An arginine on a surface loop, met by both a tyrosine and an aspartate of the starting binder, was the most distinctive residue of the site. The target was a YbaK/aminoacyl-tRNA synthetase-associated domain-containing protein from Mycobacteriaceae, and the design was a 63-residue minibinder. All structures were computer models, and their effects on binding were predicted rather than measured.

Target sequence: MNELHERVRRHLETAAVVYTAHDHAALPAPVSSPADFAAMLGYPVDRIMKTLICRVRSTRELVAVTCPVDIRVDFKRVASELDCGRIEVASTEQLETATGYPRLGVSPLGLDDSITVAIARQSFTYDTVLVGGGATRVEVELAPHDLQRITGAVPVDLG

Starting binder: DEDWENEEFYESDKEWANEFAEKYPDLSEEEFKRVVWYETGPLDVYFFDYIVKKQLELKEKAQ

Backbone model:
Amino acid sequence: MNELHERVRRHLETAAVVYTAHDHAALPAPVSSPADFAAMLGYPVDRIMKTLICRVRSTRELVAVTCPVDIRVDFKRVASELDCGRIEVASTEQLETATGYPRLGVSPLGLDDSITVAIARQSFTYDTVLVGGGATRVEVELAPHDLQRITGAVPVDLG
Amino acid sequence: DEDWENEEFYESDKEWANEFAEKYPDLSEEEFKRVVWYETGPLDVYFFDYIVKKQLELKEKAQ
Repeated sequence: MNELHERVRRHLETAAVVYTAHDHAALPAPVSSPADFAAMLGYPVDRIMKTLICRVRSTRELVAVTCPVDIRVDFKRVASELDCGRIEVASTEQLETATGYPRLGVSPLGLDDSITVAIARQSFTYDTVLVGGGATRVEVELAPHDLQRITGAVPVDLG
Repeated sequence: DEDWENEEFYESDKEWANEFAEKYPDLSEEEFKRVVWYETGPLDVYFFDYIVKKQLELKEKAQ
């Protein structure tokens, strides 16, 4: 059984957010792709979000960019929307050290307050979205307005 | 209009994908997708596709 990272669960529960955890291992039929996972839930694939840990080159500060799994991140546009200067993906070592999450389980939840969270504006077209659970093979589903409220996420226009 | 690098893969992602593909050179595409999913569960469509494409490239070179 794949469970949410303790910091993710604590963040949600301390804030009294309504959420659903989705353990990949609990799915009843074979799933062999991101599209299969979305289809099994009855969702379009762009309701499922990925989170990239990036760094601002000039300040070394970290930014978590949360966006649909089926889009390519335009780093120049994110940087412009945040007015933060040039950004790039962080090293795997920076990601793991700063978040305590595995690369394939990164979540925008439970992050240190020093990490700015950016969220794709299109997320707000859905009643709920899925984000990483802080551990591999588990996602958390919650309202995007709740996600924004408890993370302080900055909406950015990614297209 | 500087040509920004838009690479969203961490450096370790490419190395990991290469190593993963090399472990399973004989699997069909469908079998390989299931192994990738069951072992790691990547949801990023582009990273998932990258891993799968890498395995196909290795199979084509071996022919």

## Round 1: Positions 33, 34, 39 and 47

The binder received Lys33Arg, Arg34Gln, Glu39Leu and Phe47Met. On the target, Lys33 and Arg34 had touched Ser32, Glu39 had grazed Arg137, and Phe47 had rested on Leu104. A large loss was predicted. Both Ser32 contacts survived and Gln34 reached target Pro30, but Met47 found no stable partner. Lost aromatic packing may have contributed.

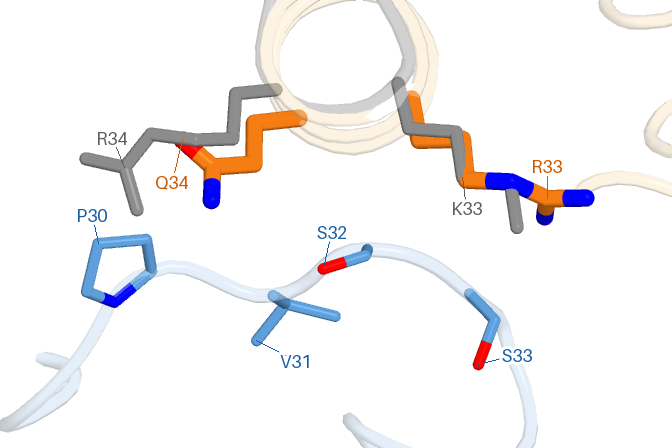
Arg34Gln and Lys33Arg are shown near target Pro30 and Ser32, with old side chains gray, new ones orange and target residues blue. Dashes in these pictures mark polar contacts in a single prediction; the text goes by what most predictions agree on, which may be fewer bonds.

## Round 2: Positions 9 and 47

Phe9Asp replaced a ring that skimmed target Val89, and Phe47Tyr altered the ring on target Leu104. The pair was predicted to be strongly deleterious. The variant could not be placed reliably, so its contacts offered no explanation.

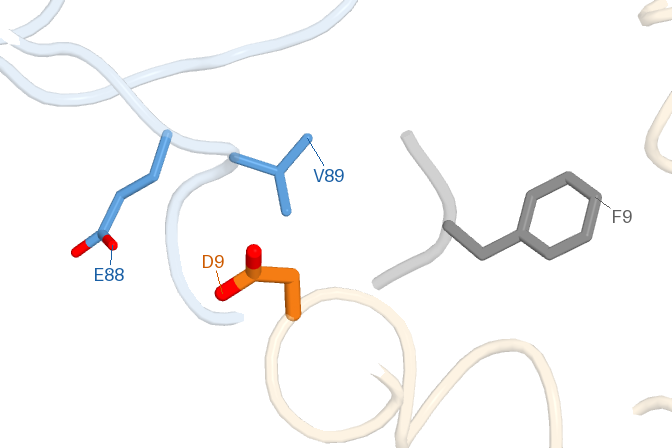
Phe9Asp is overlaid on the earlier pose beside target Glu88 and Val89.

## Round 3: Positions 10 and 45

Tyr10Ser was paired with Val45Leu. Tyr10 had hydrogen-bonded to the target's Ile53 backbone amid Val89, Ala90, Leu95 and Arg103, while Val45 had contacted target Pro34, Val69 and Asp70. The edits were predicted to diminish binding. Leu45 kept the valine's contacts, whereas Ser10 hardly reached the surface, suggesting that the missing tyrosine was responsible.

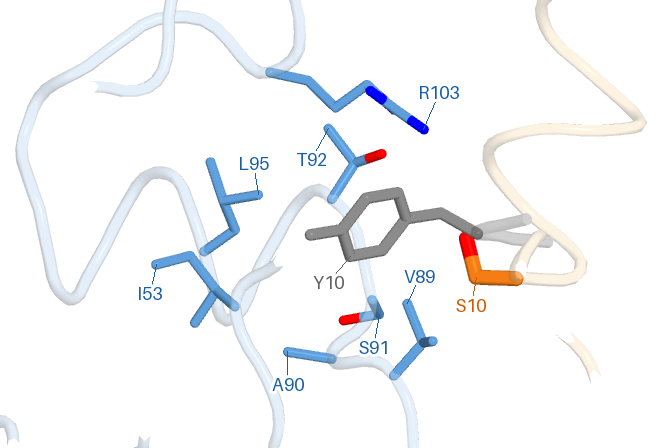
Tyr10Ser is shown with target Ile53, Val89, Leu95 and Arg103.

## Round 4: Positions 9 and 45

Val45Leu, at the contact with target Val69, was combined with Phe9Ser, at the fringe of target Val89. The result was a predicted loss. Ser9 bonded to the backbone of target Ile87 and Val89, but the binder shifted and its Glu8 and Tyr10 lost hydrogen bonds. The new bonds probably did not repay that disruption.

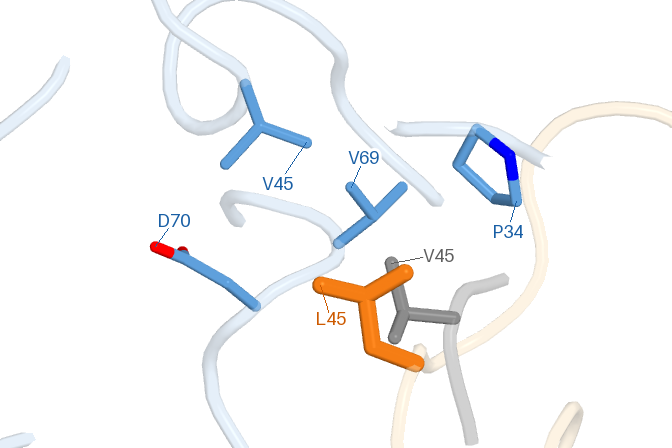
Val45Leu is shown against target Pro34, Val69 and Asp70.

## Round 5: Positions 8 and 12

Glu8Gln neutralized a loop residue salt-bridged to target Lys50 and Arg72, and Ser12Asp changed a hydrogen-bond partner of target Thr92. Predicted to be beneficial, the pair entered the working design. Gln8 gave up both salt bridges but kept its bond to the target's Val73 backbone, and Asp12 still bonded to Thr92. A neutral amide may suit the surface beside target Phe75, although neither edit was tested alone.

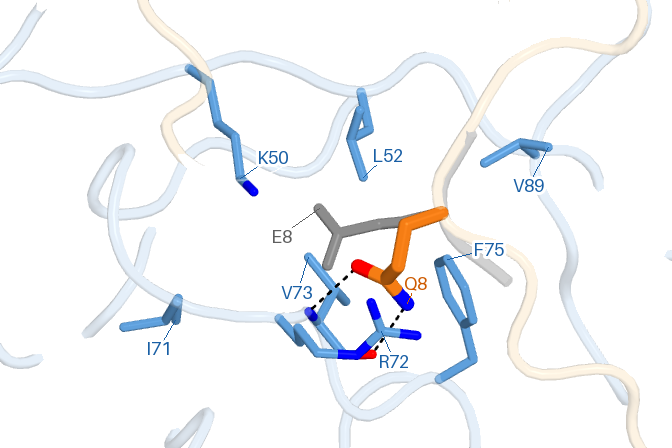
Glu8Gln is shown among target Lys50, Arg72, Val73 and Phe75.

## Round 6: Positions 25 and 37

Pro25Val lay in a loop outside the interface, while Trp37Phe shrank a helix 3 ring that had covered target His24, Val31 through Pro34, and Phe37. These edits were predicted to boost binding, and both were kept. The smaller ring retained every partner except Ser32, and binder Asp1 and Glu39 gained salt bridges to target Arg86 and Arg137, respectively. Reduced bulk may have let the binder settle better.

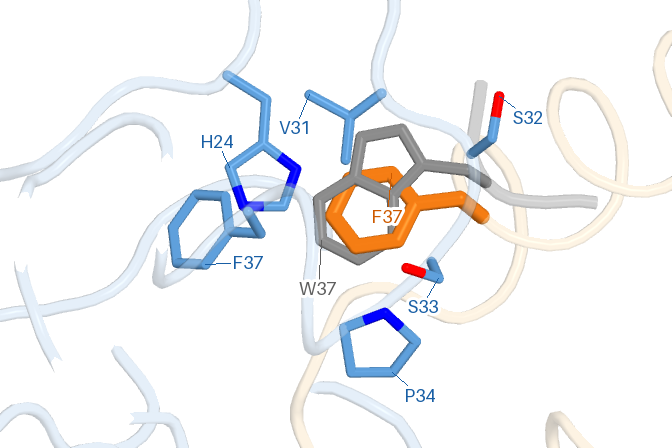
Trp37Phe is shown against target His24, Val31, Pro34 and Phe37.

## Round 7: Positions 7 and 37

Phe37Ser removed that ring from the target's His24 patch, and Glu7Leu changed a residue loosely adjoining target Arg72, Phe75 and Val89. Predicted binding fell. Ser37 bonded to the target's Ser33 backbone but lost His24, Pro34 and Phe37, suggesting that one hydrogen bond could not replace broad packing.

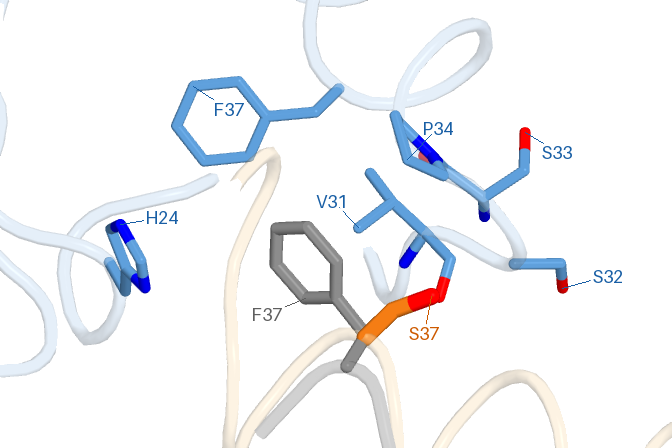
Phe37Ser is shown with target His24, Ser33, Pro34 and Phe37.

## Round 8: Positions 44 and 47

Asp44Arg reversed a charge paired with target Arg103, and Phe47Leu trimmed the side chain on target Leu104. The combination was predicted to be neutral and was not kept. Both new residues made only glancing contacts, so the old interactions were perhaps dispensable or offset by hydrogen bonds gained elsewhere.

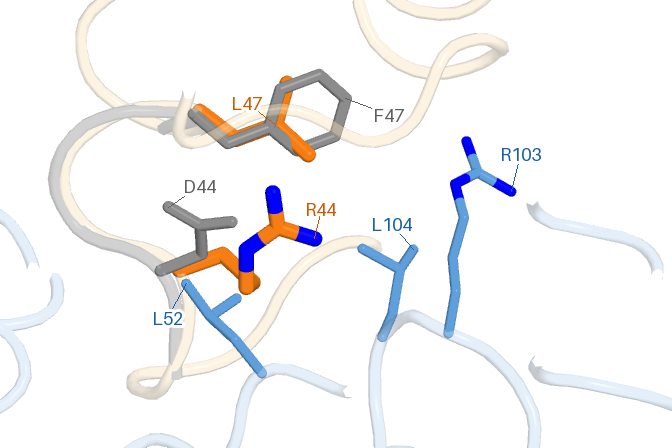
Asp44Arg and Phe47Leu are shown near target Leu52, Arg103 and Leu104.

## Round 9: Positions 5, 30, 41 and 43

The edits were Glu5Ser, Glu30Asp, Gly41Ser and Leu43Phe. Glu5 had engaged target Lys76 and Arg86, Leu43 had touched target Glu139, and the other two had made little contact. The set was predicted to be deleterious. Phe43 added target Ile48, but Ser5 lost the Arg86 salt bridge, one plausible cost.

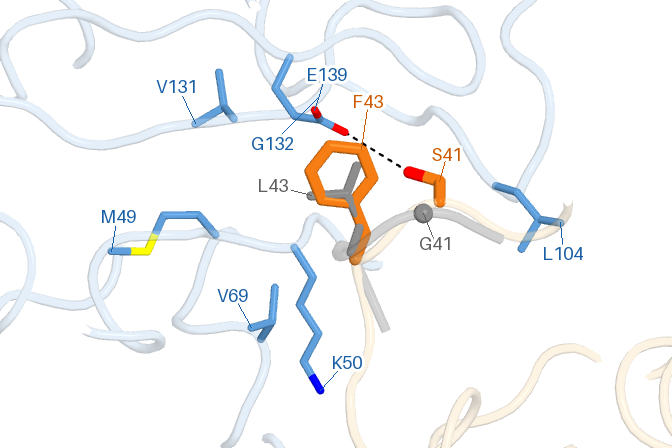
Leu43Phe and Gly41Ser are shown near target Lys50, Leu104 and Glu139.

## Round 10: Positions 1 and 11

Asp1Leu replaced another acid paired with target Arg86, and Glu11Asp shortened one that brushed target Ser91 and Thr92. Predicted binding was essentially unchanged, and the working design stood. Leu1 disengaged while Asp11 hydrogen-bonded to Thr92, possibly an even trade.

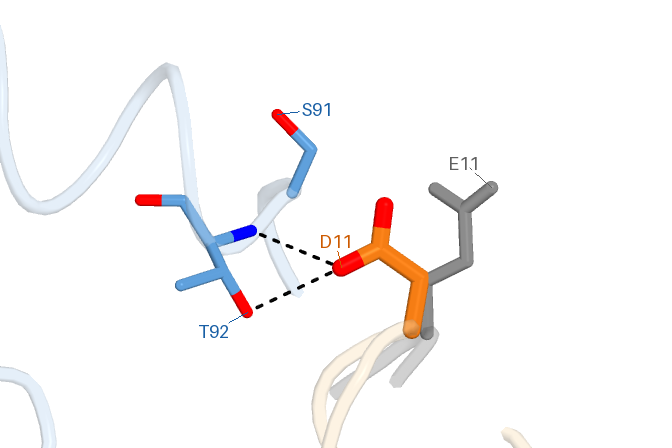
Glu11Asp is shown beside target Ser91 and Thr92.

## Round 11: Positions 33, 39, 46 and 48

Lys33Tyr and Glu39Asp altered partners of target Ser32 and Arg137. In helix 4, Tyr46Leu and Phe48Ile replaced rings lying along target Asp70 to Arg72 and Ser32 to Pro34, respectively. A large predicted loss followed. Leu46 kept its packing without the Asp70 hydrogen bond, Ile48 held only Pro34, and Asp39 lost the salt bridge. Several weakened contacts probably added up.

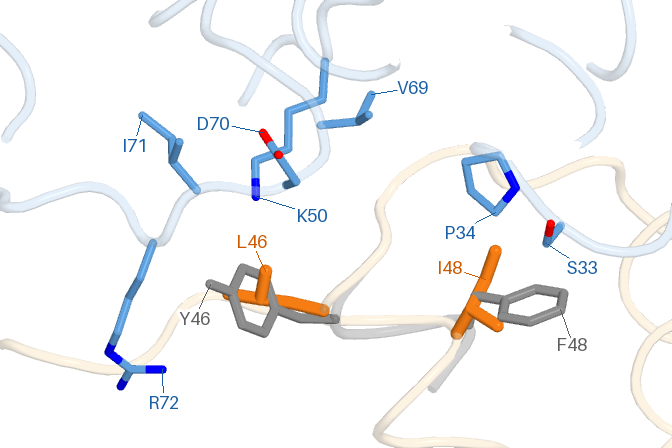
Tyr46Leu and Phe48Ile are shown with target Pro34, Asp70 and Arg72.

## Round 12: Positions 1, 5, 13 and 38

Asp1Met and Glu5Asp changed both acids on target Arg86, while Asp13Glu and Tyr38His changed partners of target Arg103 and Arg137. Together they were predicted to diminish binding. Positions 1, 5 and 13 all lost salt bridges, and Asp5 sat near target Asp74, where like charges probably repelled.

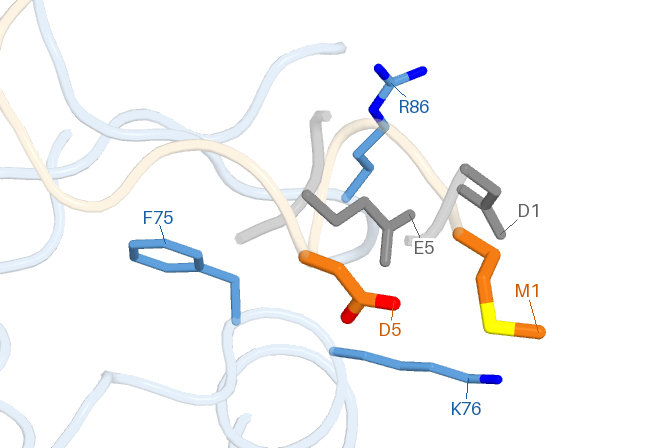
Glu5Asp and Asp1Met are shown near target Phe75, Lys76 and Arg86.

## Round 13: Positions 7 and 44

Glu7Ala removed a marginal neighbor of target Arg72, and Asp44Ser removed an acid paired with target Arg103. Neither gain nor loss was predicted, and the edits were dropped. Ala7 made no lasting contact and Ser44 only skimmed target Lys50 and Val69, suggesting that neither acid was essential.

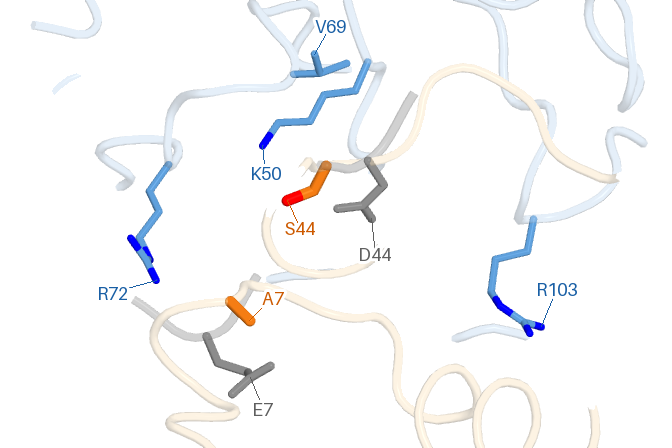
Asp44Ser and Glu7Ala are shown with target Lys50, Val69, Arg72 and Arg103.

## Round 14: Positions 5 and 47

Glu5Gln neutralized a partner of target Arg86, alongside Phe47Leu at target Leu104. This pair was predicted to be deleterious. Gln5 stayed on target Lys76 but lost the salt bridge, and Leu47 scarcely reached Leu104. Because round 8 had tolerated Phe47Leu, the missing charge was the likelier cause.

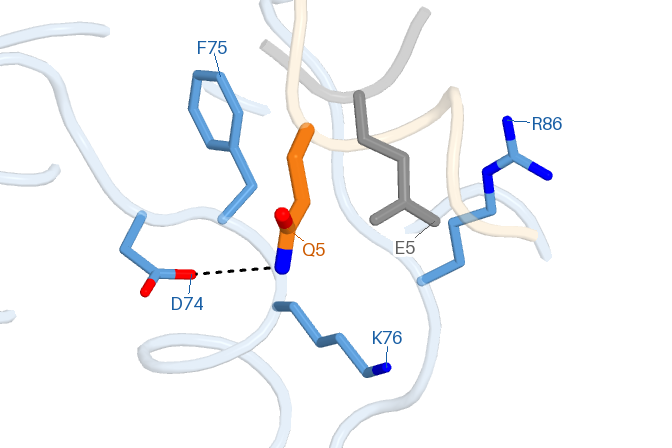
Glu5Gln is shown beside target Lys76 and Arg86.

## Round 15: Positions 9, 10, 12 and 48

Phe9Asn, Tyr10Phe, Asp12Asn and Phe48Ala came together. Tyr10 had bonded to target Ile53 and Phe48 had covered target Ser32 to Pro34, while the others touched lightly. Predicted binding dropped sharply. Asn12 bonded to the target's Ala90 backbone, but positions 9, 10 and 48 were all disengaged. The tyrosine hydroxyl may have anchored its loop, though its effect was not isolated.

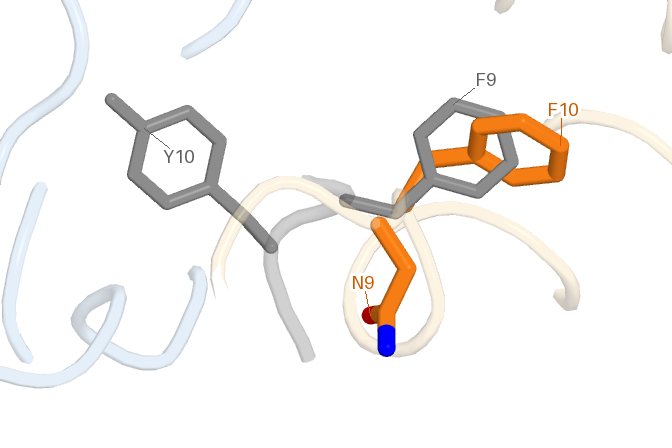
Tyr10Phe and Phe9Asn are shown with the old binder overlaid on the new pose and no target residue close enough to draw.

## Round 16: Positions 5, 7, 39 and 47

Glu5Gln and Glu39Ala removed acids paired with target Arg86 and Arg137, Glu7Arg reversed a peripheral charge, and Phe47His changed the ring on target Leu104. The outcome was a predicted loss. Both salt bridges vanished and His47 left the surface, and any of these changes could have contributed.

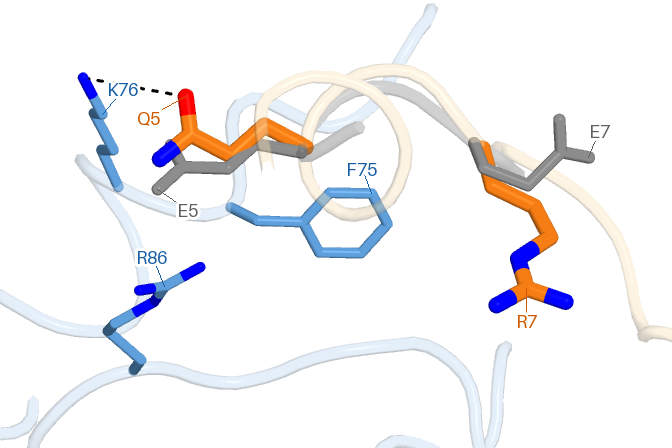
Glu5Gln and Glu7Arg are shown near target Phe75, Lys76 and Arg86.

## Round 17: Positions 4, 34, 46 and 47

The binder received Trp4Lys, Arg34Phe, Tyr46Leu and Phe47Tyr. The old residues had touched, in order, target Arg57 and Arg86, Ser32, Asp70 to Arg72, and Leu104. The set was predicted to be neutral and was not adopted. Lys4 disengaged and Phe34 moved to target Pro30, while Leu46 and Tyr47 preserved their packing, which may explain the tolerance. By inference, Phe9Asp was the likelier source of round 2's predicted loss.

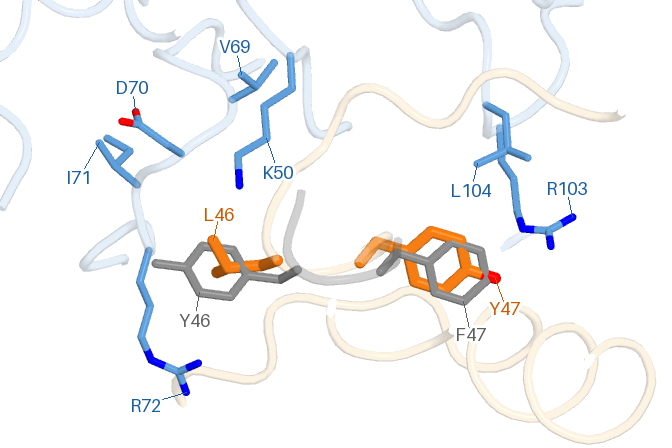
Tyr46Leu and Phe47Tyr are shown with target Asp70, Arg72 and Leu104.

## Round 18: Positions 4, 38, 42 and 46

Trp4Phe and Tyr46Leu revisited the contacts with target Arg86 and Asp70. Tyr38Lys changed a partner of target Arg137, and Pro42Ile a loop residue touching target Pro34, Phe37, Ile48 and Glu139. A gain was predicted, and all four were kept. Ile42 lay against target Leu104, the other three made less contact, and binder Glu11 bonded to target Thr92. Removing proline may have relaxed the loop, but the contacts did not clearly explain the gain.

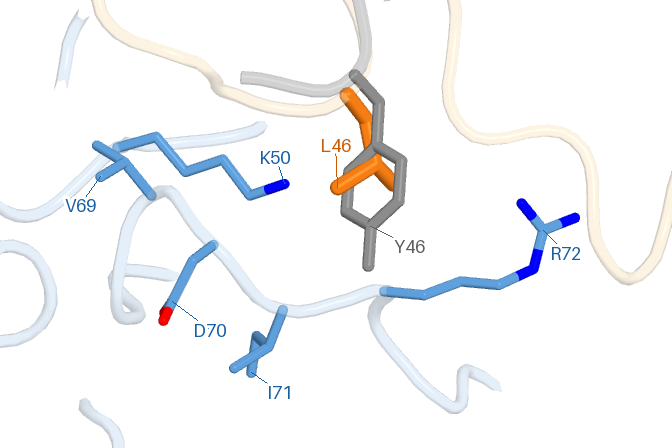
Tyr46Leu is shown beside target Asp70, Ile71 and Arg72.

## The best design and what the predictions favored

The round 18 design was best overall, with a large predicted gain over the start and a confidently modelled interface. It carried Trp4Phe, Glu8Gln, Ser12Asp, Pro25Val, Trp37Phe, Tyr38Lys, Pro42Ile and Tyr46Leu.

Final binder: DEDFENEQFYEDDKEWANEFAEKYVDLSEEEFKRVVFKETGILDVLFFDYIVKKQLELKEKAQ

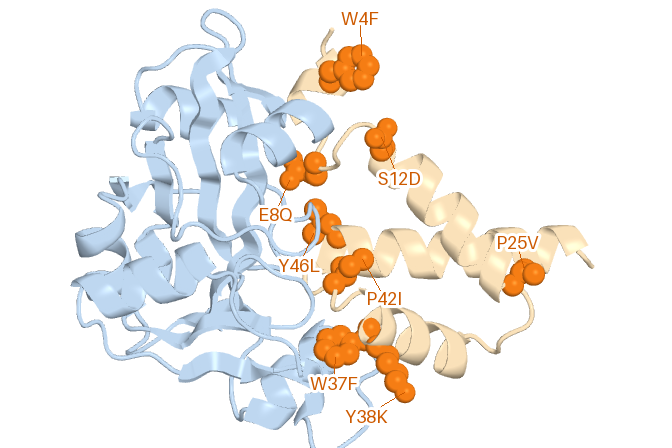
The final complex is shown with the target pale blue, the binder pale orange and side chains changed from the start as orange spheres.

The predictions favored a binder loop hydrogen-bonded to the target's backbone, with Gln8 at Val73 and Tyr10 at Ile53. They also favored phenylalanines at binder positions 37 and 48, around the target's Val31 to Pro34 stretch, and aliphatic residues at 42, 43 and 45, against target Leu104, Ile48 and Val69. Binder Asp13 kept its salt bridge to target Arg103, and every variant lacking Glu5 fared worse, although that residue was not among the final contacts.

Binder positions 4, 44 and 46 tolerated some substitution, and position 47 accepted leucine or tyrosine in some combinations. With the caveat that every edit came in a group, the predictions disfavored small side chains at 10, 37 and 48, polar replacements for Phe9, and an aspartate placed near target Asp74.